# Side-chain swaps in a minibinder against an archaeal DUF192 protein

The surface covered by this binder was rich in phenylalanine. It ran from a helical stretch of the target, an archaeal DUF192 domain-containing protein, onto neighboring loops that offered more aromatic rings along with leucine, methionine and histidine. The binder was an 85-residue miniprotein.

Target sequence: MKLKINNEFYEFTLCNTFFSKFKGLMFSKKKNLLFSFPVKTKPLIHMFFVFYPITIITLDESYRILEYKYIYPFQLFLPKYKVKYILEIPKKIEANKVFFIDKAY

Starting binder: SREDRDVIAAAKSVIRGGAAIKFPGEEIVSVTARLSKDGRSVTATATTKSGRSLTATFRRSNLRIVAEAMKEDPSFQPFSRYFQQ

Modelled complex:
């Protein structure tokens, strides 16, 4: 699945099952994850056993950015708003460069 | 204290989940956790039947958040990036 961020296309692996959301990037090489929830929710996002920092971008059902934060191994993040999607990207993306996400699929 | 027990239990849940991911298909036979001398961290170890182990140290402040989530949702698993309201 491809999304456009800062005029670049990024390839994402879809996490829409309980197990894929449970595992996330734990003990994994770097890859981009898209979390999809059946209804908006406030998930507790954790970095336990993720050994590199990641950019987290939370999205509403219209792919509008709600929050983004660069978080480090073993930290936690609790969204301020209910989210429909979460992007996890093991790359630092500056805040002012994440204004438009275009759905490629 | 009660919070001490809660953060120790949270660390045990987290290390068990980590071991399940790191050692898929293996039976976990031991989960231990120890609060640090200064009370600010918990070190936990999960060991499989084959003798493989996972050890990690977690900050008390993070474990407090996990413990609260575990109380609010009995189905909560600490490695889920999904928490139903």
């Amino acid at each position: 699945m491809k999304l456009k961020i800062n005029n670049e296309f990024y390839e994402f692996t879809l996490c829409n099952t309980f197990f894929s959301k449970f595992k996330g990037l734990m003990f994994s090489k770097k890859k981009n994850l898209l979390f999809s929830f059946p209804v908006k929710t406030k998930p507790l996002i954790h970095m336990f056993f993720v050994f590199y920092p990641i950019t987290i971008i939370t999205l509403d059902e219209s792919y509008r950015i709600l929050e983004y934060k660069y978080i480090y191994p073993f930290q936690l993040f609790l969204p301020k708003y209910k989210v429909k999607y979460i992007l996890e990207i093991p790359k630092k993306i500056e805040a002012n460069k994440v204004f438009f996400i275009d759905k490629a699929y | 204290s009660r919070e001490d027990r809660d953060v120790i239990a949270a660390a045990k849940s987290v290390i068990r989940g980590g071991a399940a991911i790191k050692f898929p298909g293996e039976e976990i036979v031991s989960v231990t956790a120890r609060l640090s001398k200064d009370g600010r961290s918990v070190t936990a170890t999960a060991t499989t039947k084959s003798g493989r182990s996972l050890t990690a140290t977690f900050r008390r402040s993070n474990l407090r958040i996990v413990a609260e989530a575990m109380k609010e949702d009995p189905s909560f698993q600490p490695f889920s990036r999904y928490f139903q309201q």

From the binder's first helix, Ile21 lay among the target's Phe19, Phe22, Lys23, Met26 and Phe27, while Val14 met target Phe48. Leu54, Ala56 and Phe58 on the binder's third strand all touched target Phe49. The second helix reached target Phe48, Phe74 and Leu76, and the binder's tail, a C-terminal loop, reached target Phe18, Phe22, Leu44 and His46.

All structures here were computed, and every verdict on binding came from a prediction rather than a measurement. Each swap was made in the binder, on the best design so far.

## Val66→Ile

Val66→Ile performed about the same as the starting design in silico and was not kept. In the second helix, valine packed against target Phe48. Isoleucine, one carbon larger, held that contact and also reached target Leu76, so there seemed to be room for it but little to gain.

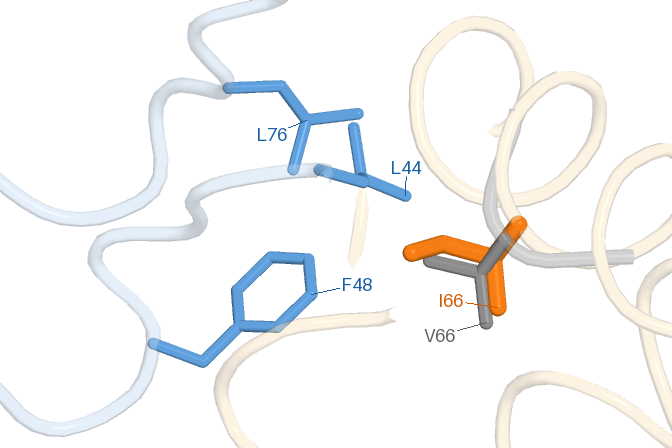
Val66→Ile beside target Leu44, Phe48 and Leu76, with the old side chain gray, the new one orange and target residues blue. In every panel, a dashed line is a polar contact in that particular model; the text follows the consensus of the predictions, so the two can differ.

## Ile21→Leu

With Ile21→Leu, the design underperformed the starting binder in silico. Leucine touched the same target residues: Phe19, Phe22, Lys23, Met26 and Phe27. Elsewhere, binder Val14 gained target Phe49 and binder Phe79 stopped packing on target His46. These isomers differ in where the side chain branches, suggesting that shape mattered here as well as hydrophobicity.

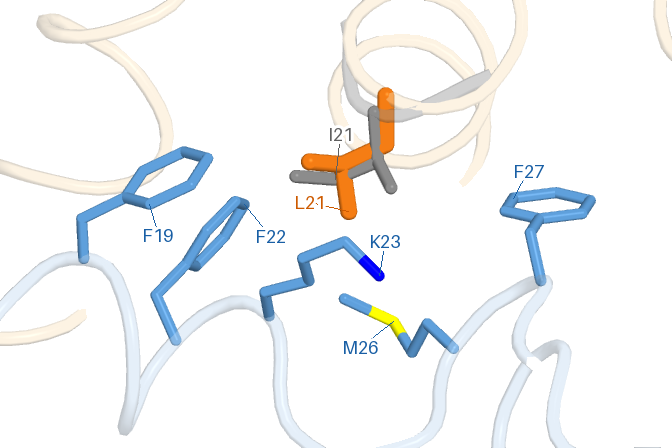
Ile21→Leu among target Phe19, Phe22, Lys23, Met26 and Phe27.

## Lys22→Gln + Ile65→Leu

Lys22→Gln + Ile65→Leu underperformed by a wide margin in silico, and the binder could not be placed reliably. Binder Lys22 had rested on target Phe27, and Ile65, in the second helix, on target Leu76. Glutamine offers less hydrocarbon to a ring than lysine does, and leucine branches differently from isoleucine; either could have been responsible.

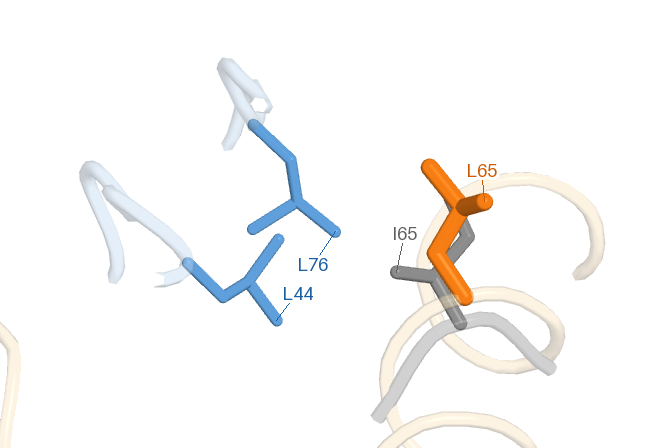
Ile65→Leu near target Leu44 and Leu76.

## Ser80→Pro + Tyr82→Phe

In silico, Ser80→Pro + Tyr82→Phe outperformed the starting binder and became the best design so far. Tail residue 80 only grazed target Phe22, before and after. Tyr82 had no stable partner, whereas Phe82 packed on target Phe22, although binder Phe76 lost target Leu44. Removing the hydroxyl may have suited this nonpolar surface, and proline may have stiffened the tail, but their effects were not separated.

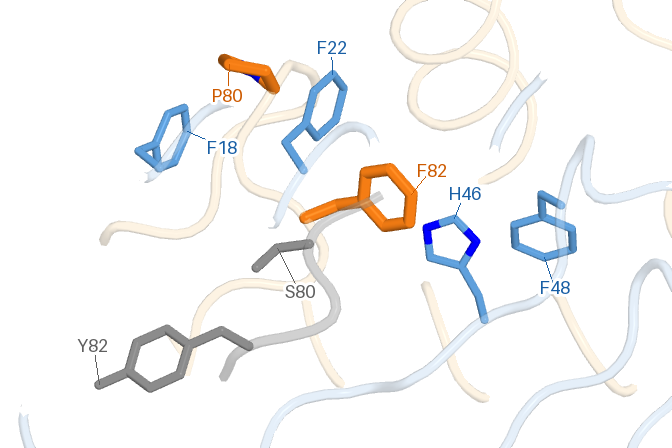
Ser80→Pro + Tyr82→Phe near target Phe18, Phe22, His46 and Phe48, with the old binder superimposed on the new pose.

## Val66→Tyr + Gln84→Glu

The design carrying Val66→Tyr + Gln84→Glu greatly underperformed the best design so far in silico. The binder shifted, and residue 66 traded target Phe48 for Leu44. Tail residue 84 had no lasting contact in either form. A site that tolerated isoleucine may have been too tight for tyrosine, though glutamate's added charge could also have contributed.

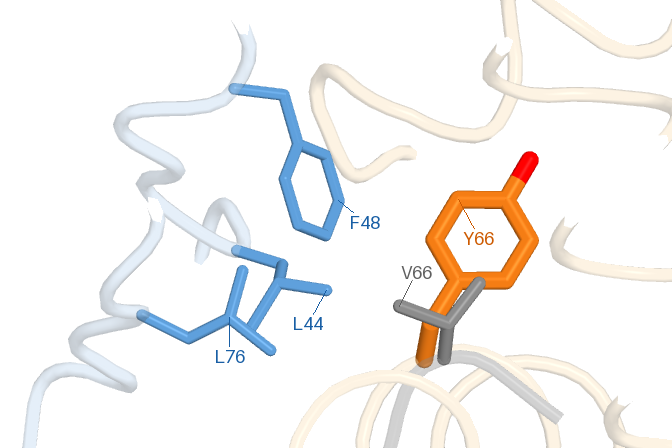
Val66→Tyr beside target Leu44, Phe48 and Leu76.

## Arg81→Leu + Phe83→Tyr

Arg81→Leu + Phe83→Tyr led to a design that underperformed badly in silico. In the tail, Arg81 had lacked a stable partner and Phe83 had packed on target His46. After the swaps the binder moved, with Leu81 against target Leu44 and Tyr83 merely brushing it. The new hydrophobic contact may have come at the cost of a better arrangement.

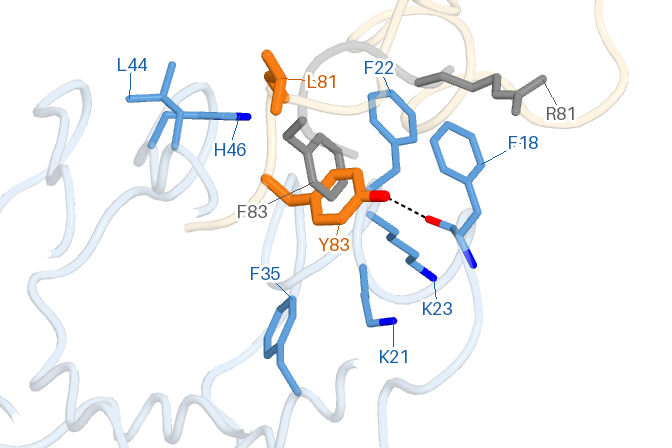
Arg81→Leu + Phe83→Tyr near target Phe22, Leu44 and His46, with the old binder superimposed on the new pose.

## Val14→Ile + Pro80→Arg

Val14→Ile + Pro80→Arg came out roughly level with the best design so far in silico and was set aside. Residue 14 still packed on target Phe48, while Arg80 lost proline's light touch on target Phe22. The binder shifted, bringing its Ala69 and Phe76 onto target Leu44 and its Pro78 onto target Phe18. Proline at 80 therefore seemed dispensable, at least alongside Ile14.

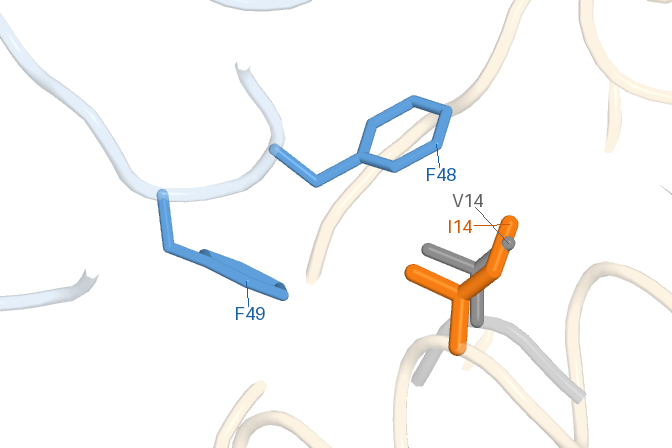
Val14→Ile beside target Phe48 and Phe49.

## Gly18→Asn + Phe79→Trp

With Gly18→Asn + Phe79→Trp, the design underperformed severely in silico, and no dependable binding arrangement emerged. Gly18, in the first helix, had skimmed target Met26, Phe27 and Phe49, where any side chain might crowd the interface. Binder Phe79 had packed on target Phe22, where tryptophan's larger ring system might not fit. Neither swap was tested alone.

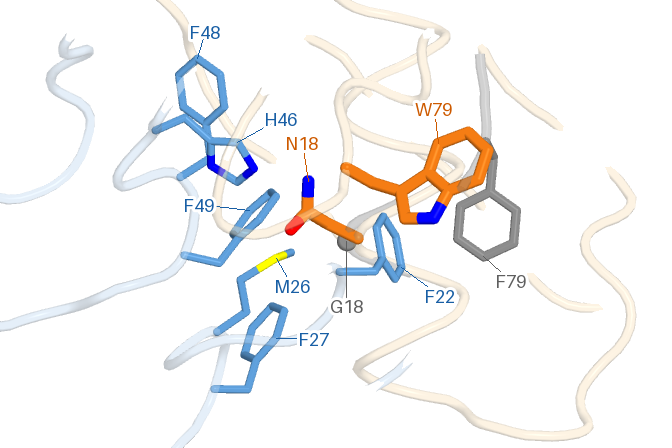
Gly18→Asn + Phe79→Trp, superimposed on the earlier design's pose, near target Phe22, Met26, Phe27, His46, Phe48 and Phe49.

## Leu54→Met + Ala56→Val

Leu54→Met + Ala56→Val heavily underperformed in silico, leaving the binder's position uncertain. Both original side chains had pointed from the third strand toward target Phe49, and Leu54 had also touched target Phe27. The replacements were still hydrophobic, so a longer methionine or a bulkier valine may have disturbed a close fit.

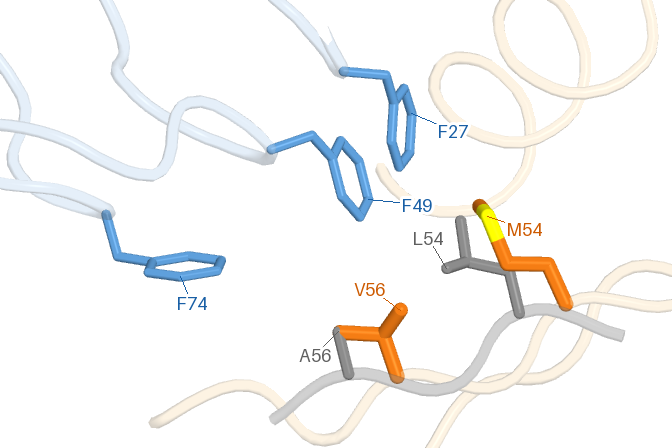
Leu54→Met + Ala56→Val facing target Phe27, Phe49 and Phe74.

## Lys22→Leu + Phe83→Trp

In silico, Lys22→Leu + Phe83→Trp underperformed the best design so far by a long way and gave no trustworthy complex. Binder Lys22 had lain against target Phe27, and Phe83 against target His46. Leucine removed a charge that can interact favorably with an aromatic ring, and tryptophan added bulk. Both positions had now changed in separate unfavorable pairs, but neither had been isolated.

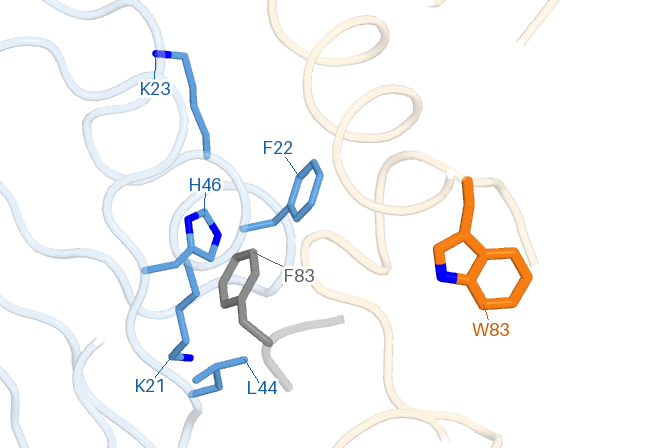
Phe83→Trp, superimposed on the earlier design's pose, near target Phe22, Leu44 and His46.

## Ile15→Ala + Ile21→Tyr

The Ile15→Ala + Ile21→Tyr design underperformed markedly in silico, with no convincing placement on the target. Ile15 had only brushed target Phe49, though shortening it could have loosened the binder's own packing. Ile21 had nestled in the target cluster around Phe22, Met26 and Phe27. Since even leucine was unfavorable there, tyrosine plausibly fitted poorly.

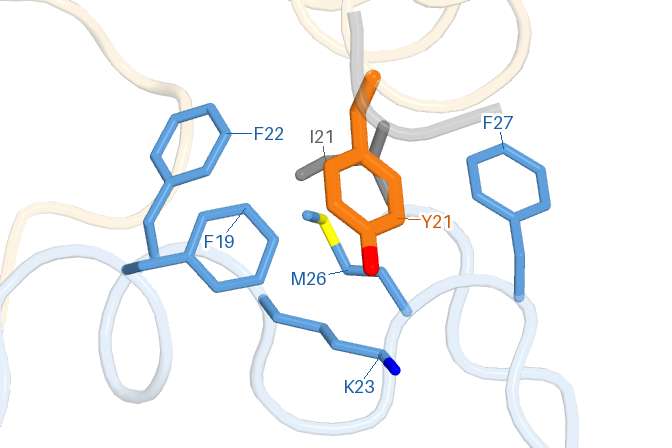
Ile15→Ala + Ile21→Tyr at position 21, among target Phe19, Phe22, Lys23, Met26 and Phe27.

## Gln77→Ser

Gln77→Ser outperformed the best design so far in silico and was carried forward. Gln77 had touched target Phe18 in the starting complex, but by now it had no consistent partner, and serine had none either. The contacts did not explain the gain, although a smaller side chain might have altered how the tail settled.

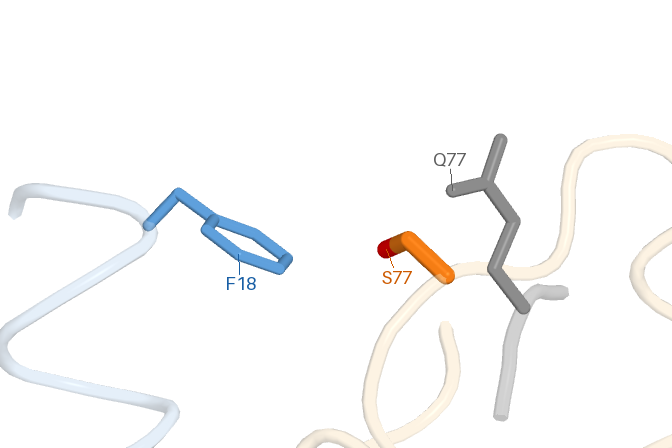
Gln77→Ser near target Phe18, with the old binder superimposed on the new pose.

## Asp4→Glu + Gln84→Pro

Asp4→Glu + Gln84→Pro outperformed the Ser77 design in silico, becoming the best design so far. Residue 4, in the first helix, made no stable target contact, and Pro84 gave up glutamine's faint touch on target Thr41. Elsewhere, binder Val66 gained target Leu76. Glutamate favors helices more than aspartate does and proline restricts the backbone, so either could have helped indirectly.

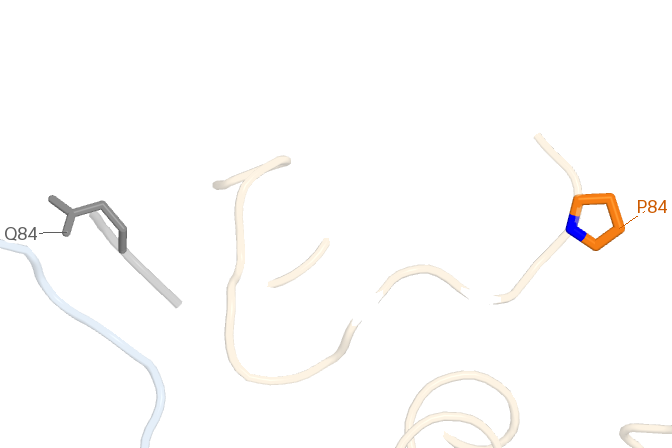
Gln84→Pro, with the old binder superimposed on the new pose and no target residue close enough to show.

## Ile21→Asn + Pro80→Phe

Ile21→Asn + Pro80→Phe underperformed in silico. Asn21 hydrogen-bonded to target Lys23 and to the backbone of target Phe22 and Lys23, but lost isoleucine's packing on Phe19 and Lys23. Phe80 went beyond proline's glancing contact, packing on target Phe18, Lys21 and Phe22 and making a backbone hydrogen bond to His46. Meanwhile, binder Val66 lost target Leu76, and Phe79 lost target Phe48. The new bonds may not have repaid the lost packing and the cost of shedding water.

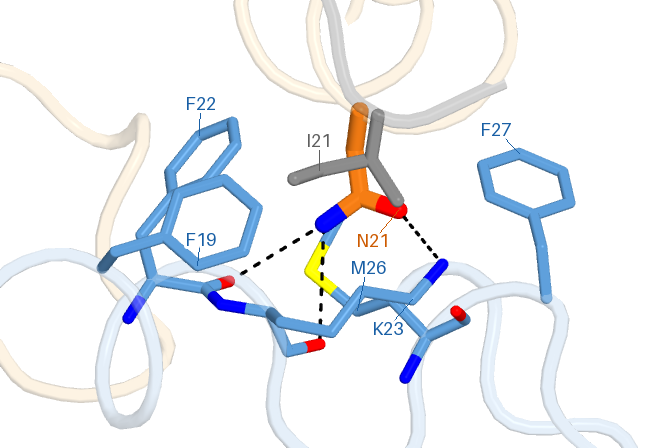
Ile21→Asn among target Phe19, Phe22, Lys23, Met26 and Phe27.

## Leu54→Phe

On its own, Leu54→Phe underperformed sharply in silico. The new ring touched target Phe27 and Phe49, just as leucine had. However, binder Phe79 lost target His46 and Phe48, while Val14 gained target Phe49. A larger, flatter side chain on the strand may have disturbed the fit as far away as the tail.

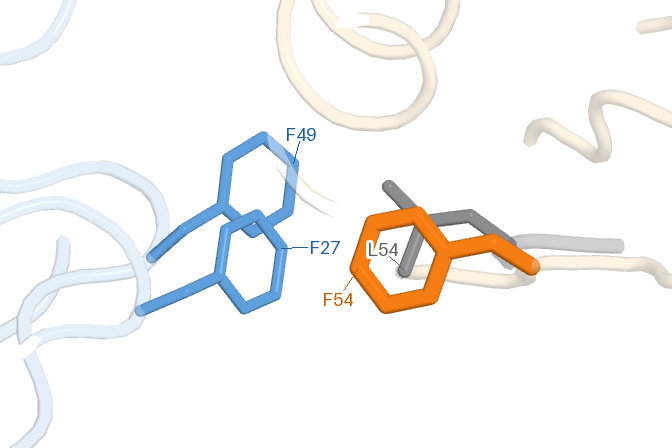
Leu54→Phe beside target Phe27 and Phe49.

## Val14→Glu + Asn62→Trp

The pair Val14→Glu + Asn62→Trp substantially underperformed in silico. Glu14 kept valine's contact with target Phe48 and added packing and a hydrogen bond with target His46. Trp62 packed on target Phe74, Gln75 and Leu76 but lacked asparagine's hydrogen bond to the Phe74 backbone. Binder Ala56 gained target Phe74, Val66 lost target Leu76, and Phe79 moved from target His46 and Phe48 to Phe22. A charge beside Phe48, the missing bond or tryptophan's bulk could each have been costly.

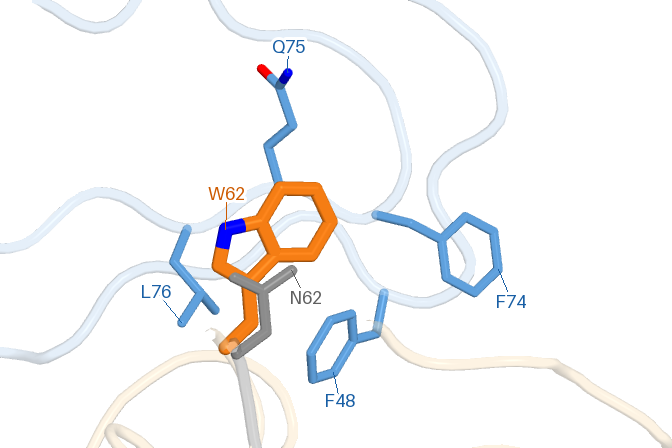
Asn62→Trp near target Phe48, Phe74, Gln75 and Leu76.

## Ser77→Asn

Ser77→Asn roughly matched the best design so far in silico, so serine stayed. Asparagine packed on target Phe18, which serine had not steadily reached, while binder Val66 lost target Leu76. These changes may have offset each other, and either small polar residue seemed acceptable.

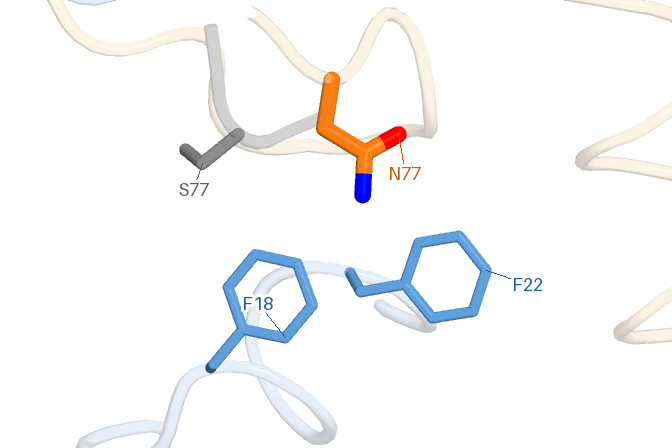
Ser77→Asn near target Phe18 and Phe22, with the old binder superimposed on the new pose.

## Pro80→Leu + Phe82→Gln

With Pro80→Leu + Phe82→Gln, the design underperformed in silico. Residue 80 grazed target Phe18 instead of Phe22. Phe82 no longer had a steady partner by this stage, and Gln82 only brushed target Lys21, Phe37 and Pro43. Binder Ile65, Val66 and Phe79 lost target Leu44, Leu76 and Phe48, respectively, suggesting that the tail influenced packing elsewhere.

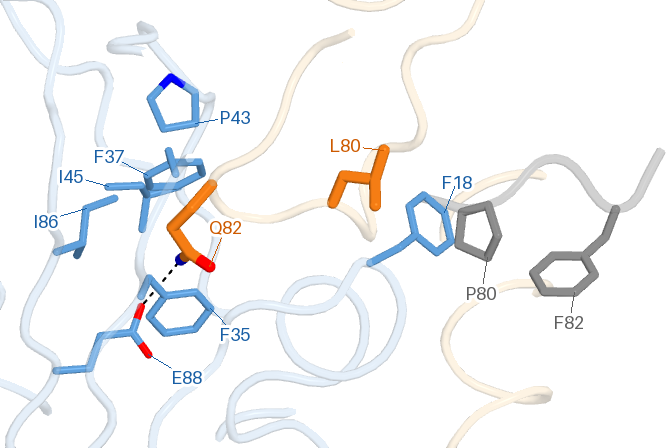
Pro80→Leu + Phe82→Gln near target Phe18, Phe37 and Pro43, with the old binder superimposed on the new pose.

## The resulting binder

The best design overall carried Asp4→Glu + Gln77→Ser + Ser80→Pro + Tyr82→Phe + Gln84→Pro. It far outperformed the starting binder in silico, and its interface was predicted with confidence.

Final binder: SREERDVIAAAKSVIRGGAAIKFPGEEIVSVTARLSKDGRSVTATATTKSGRSLTATFRRSNLRIVAEAMKEDPSFSPFPRFFPQ

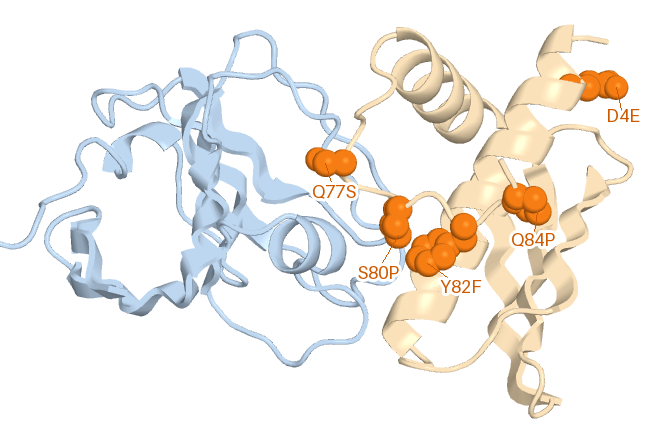
The whole final complex, with the target pale blue, the binder pale orange and side chains that differ from the start as orange spheres.

## What this target wants from a binder

The predictions favored closely fitted hydrophobic side chains on the target's aromatic surface. The clearest preferences were binder Ile21, in the cluster around target Phe22, Met26 and Phe27, and Leu54, against target Phe27 and Phe49. Binder Ile15, Ala56 and Phe58 also covered target Phe49, with Phe58 extending to Phe48 and Phe74, and binder Lys22 lay on target Phe27.

Valine or isoleucine suited binder positions 14 and 66, facing target Phe48. Binder Asn62 supplied a hydrogen bond to the backbone of target Phe74, Ile65 covered target Leu44 and Leu76, and Phe79 met target His46 and Phe48. Support for these residues came mostly from contacts and paired swaps, so their individual importance remained uncertain.

The predicted gains came from positions with little steady contact in the final complex: a small polar residue at 77, Pro80 together with Phe82, and Glu4 together with Pro84. Designs that put larger aromatic rings or new polar groups into the central interface were disfavored, even when they added contacts or hydrogen bonds. The predictions thus favored preserving the shape of that packing and refining the tail around it.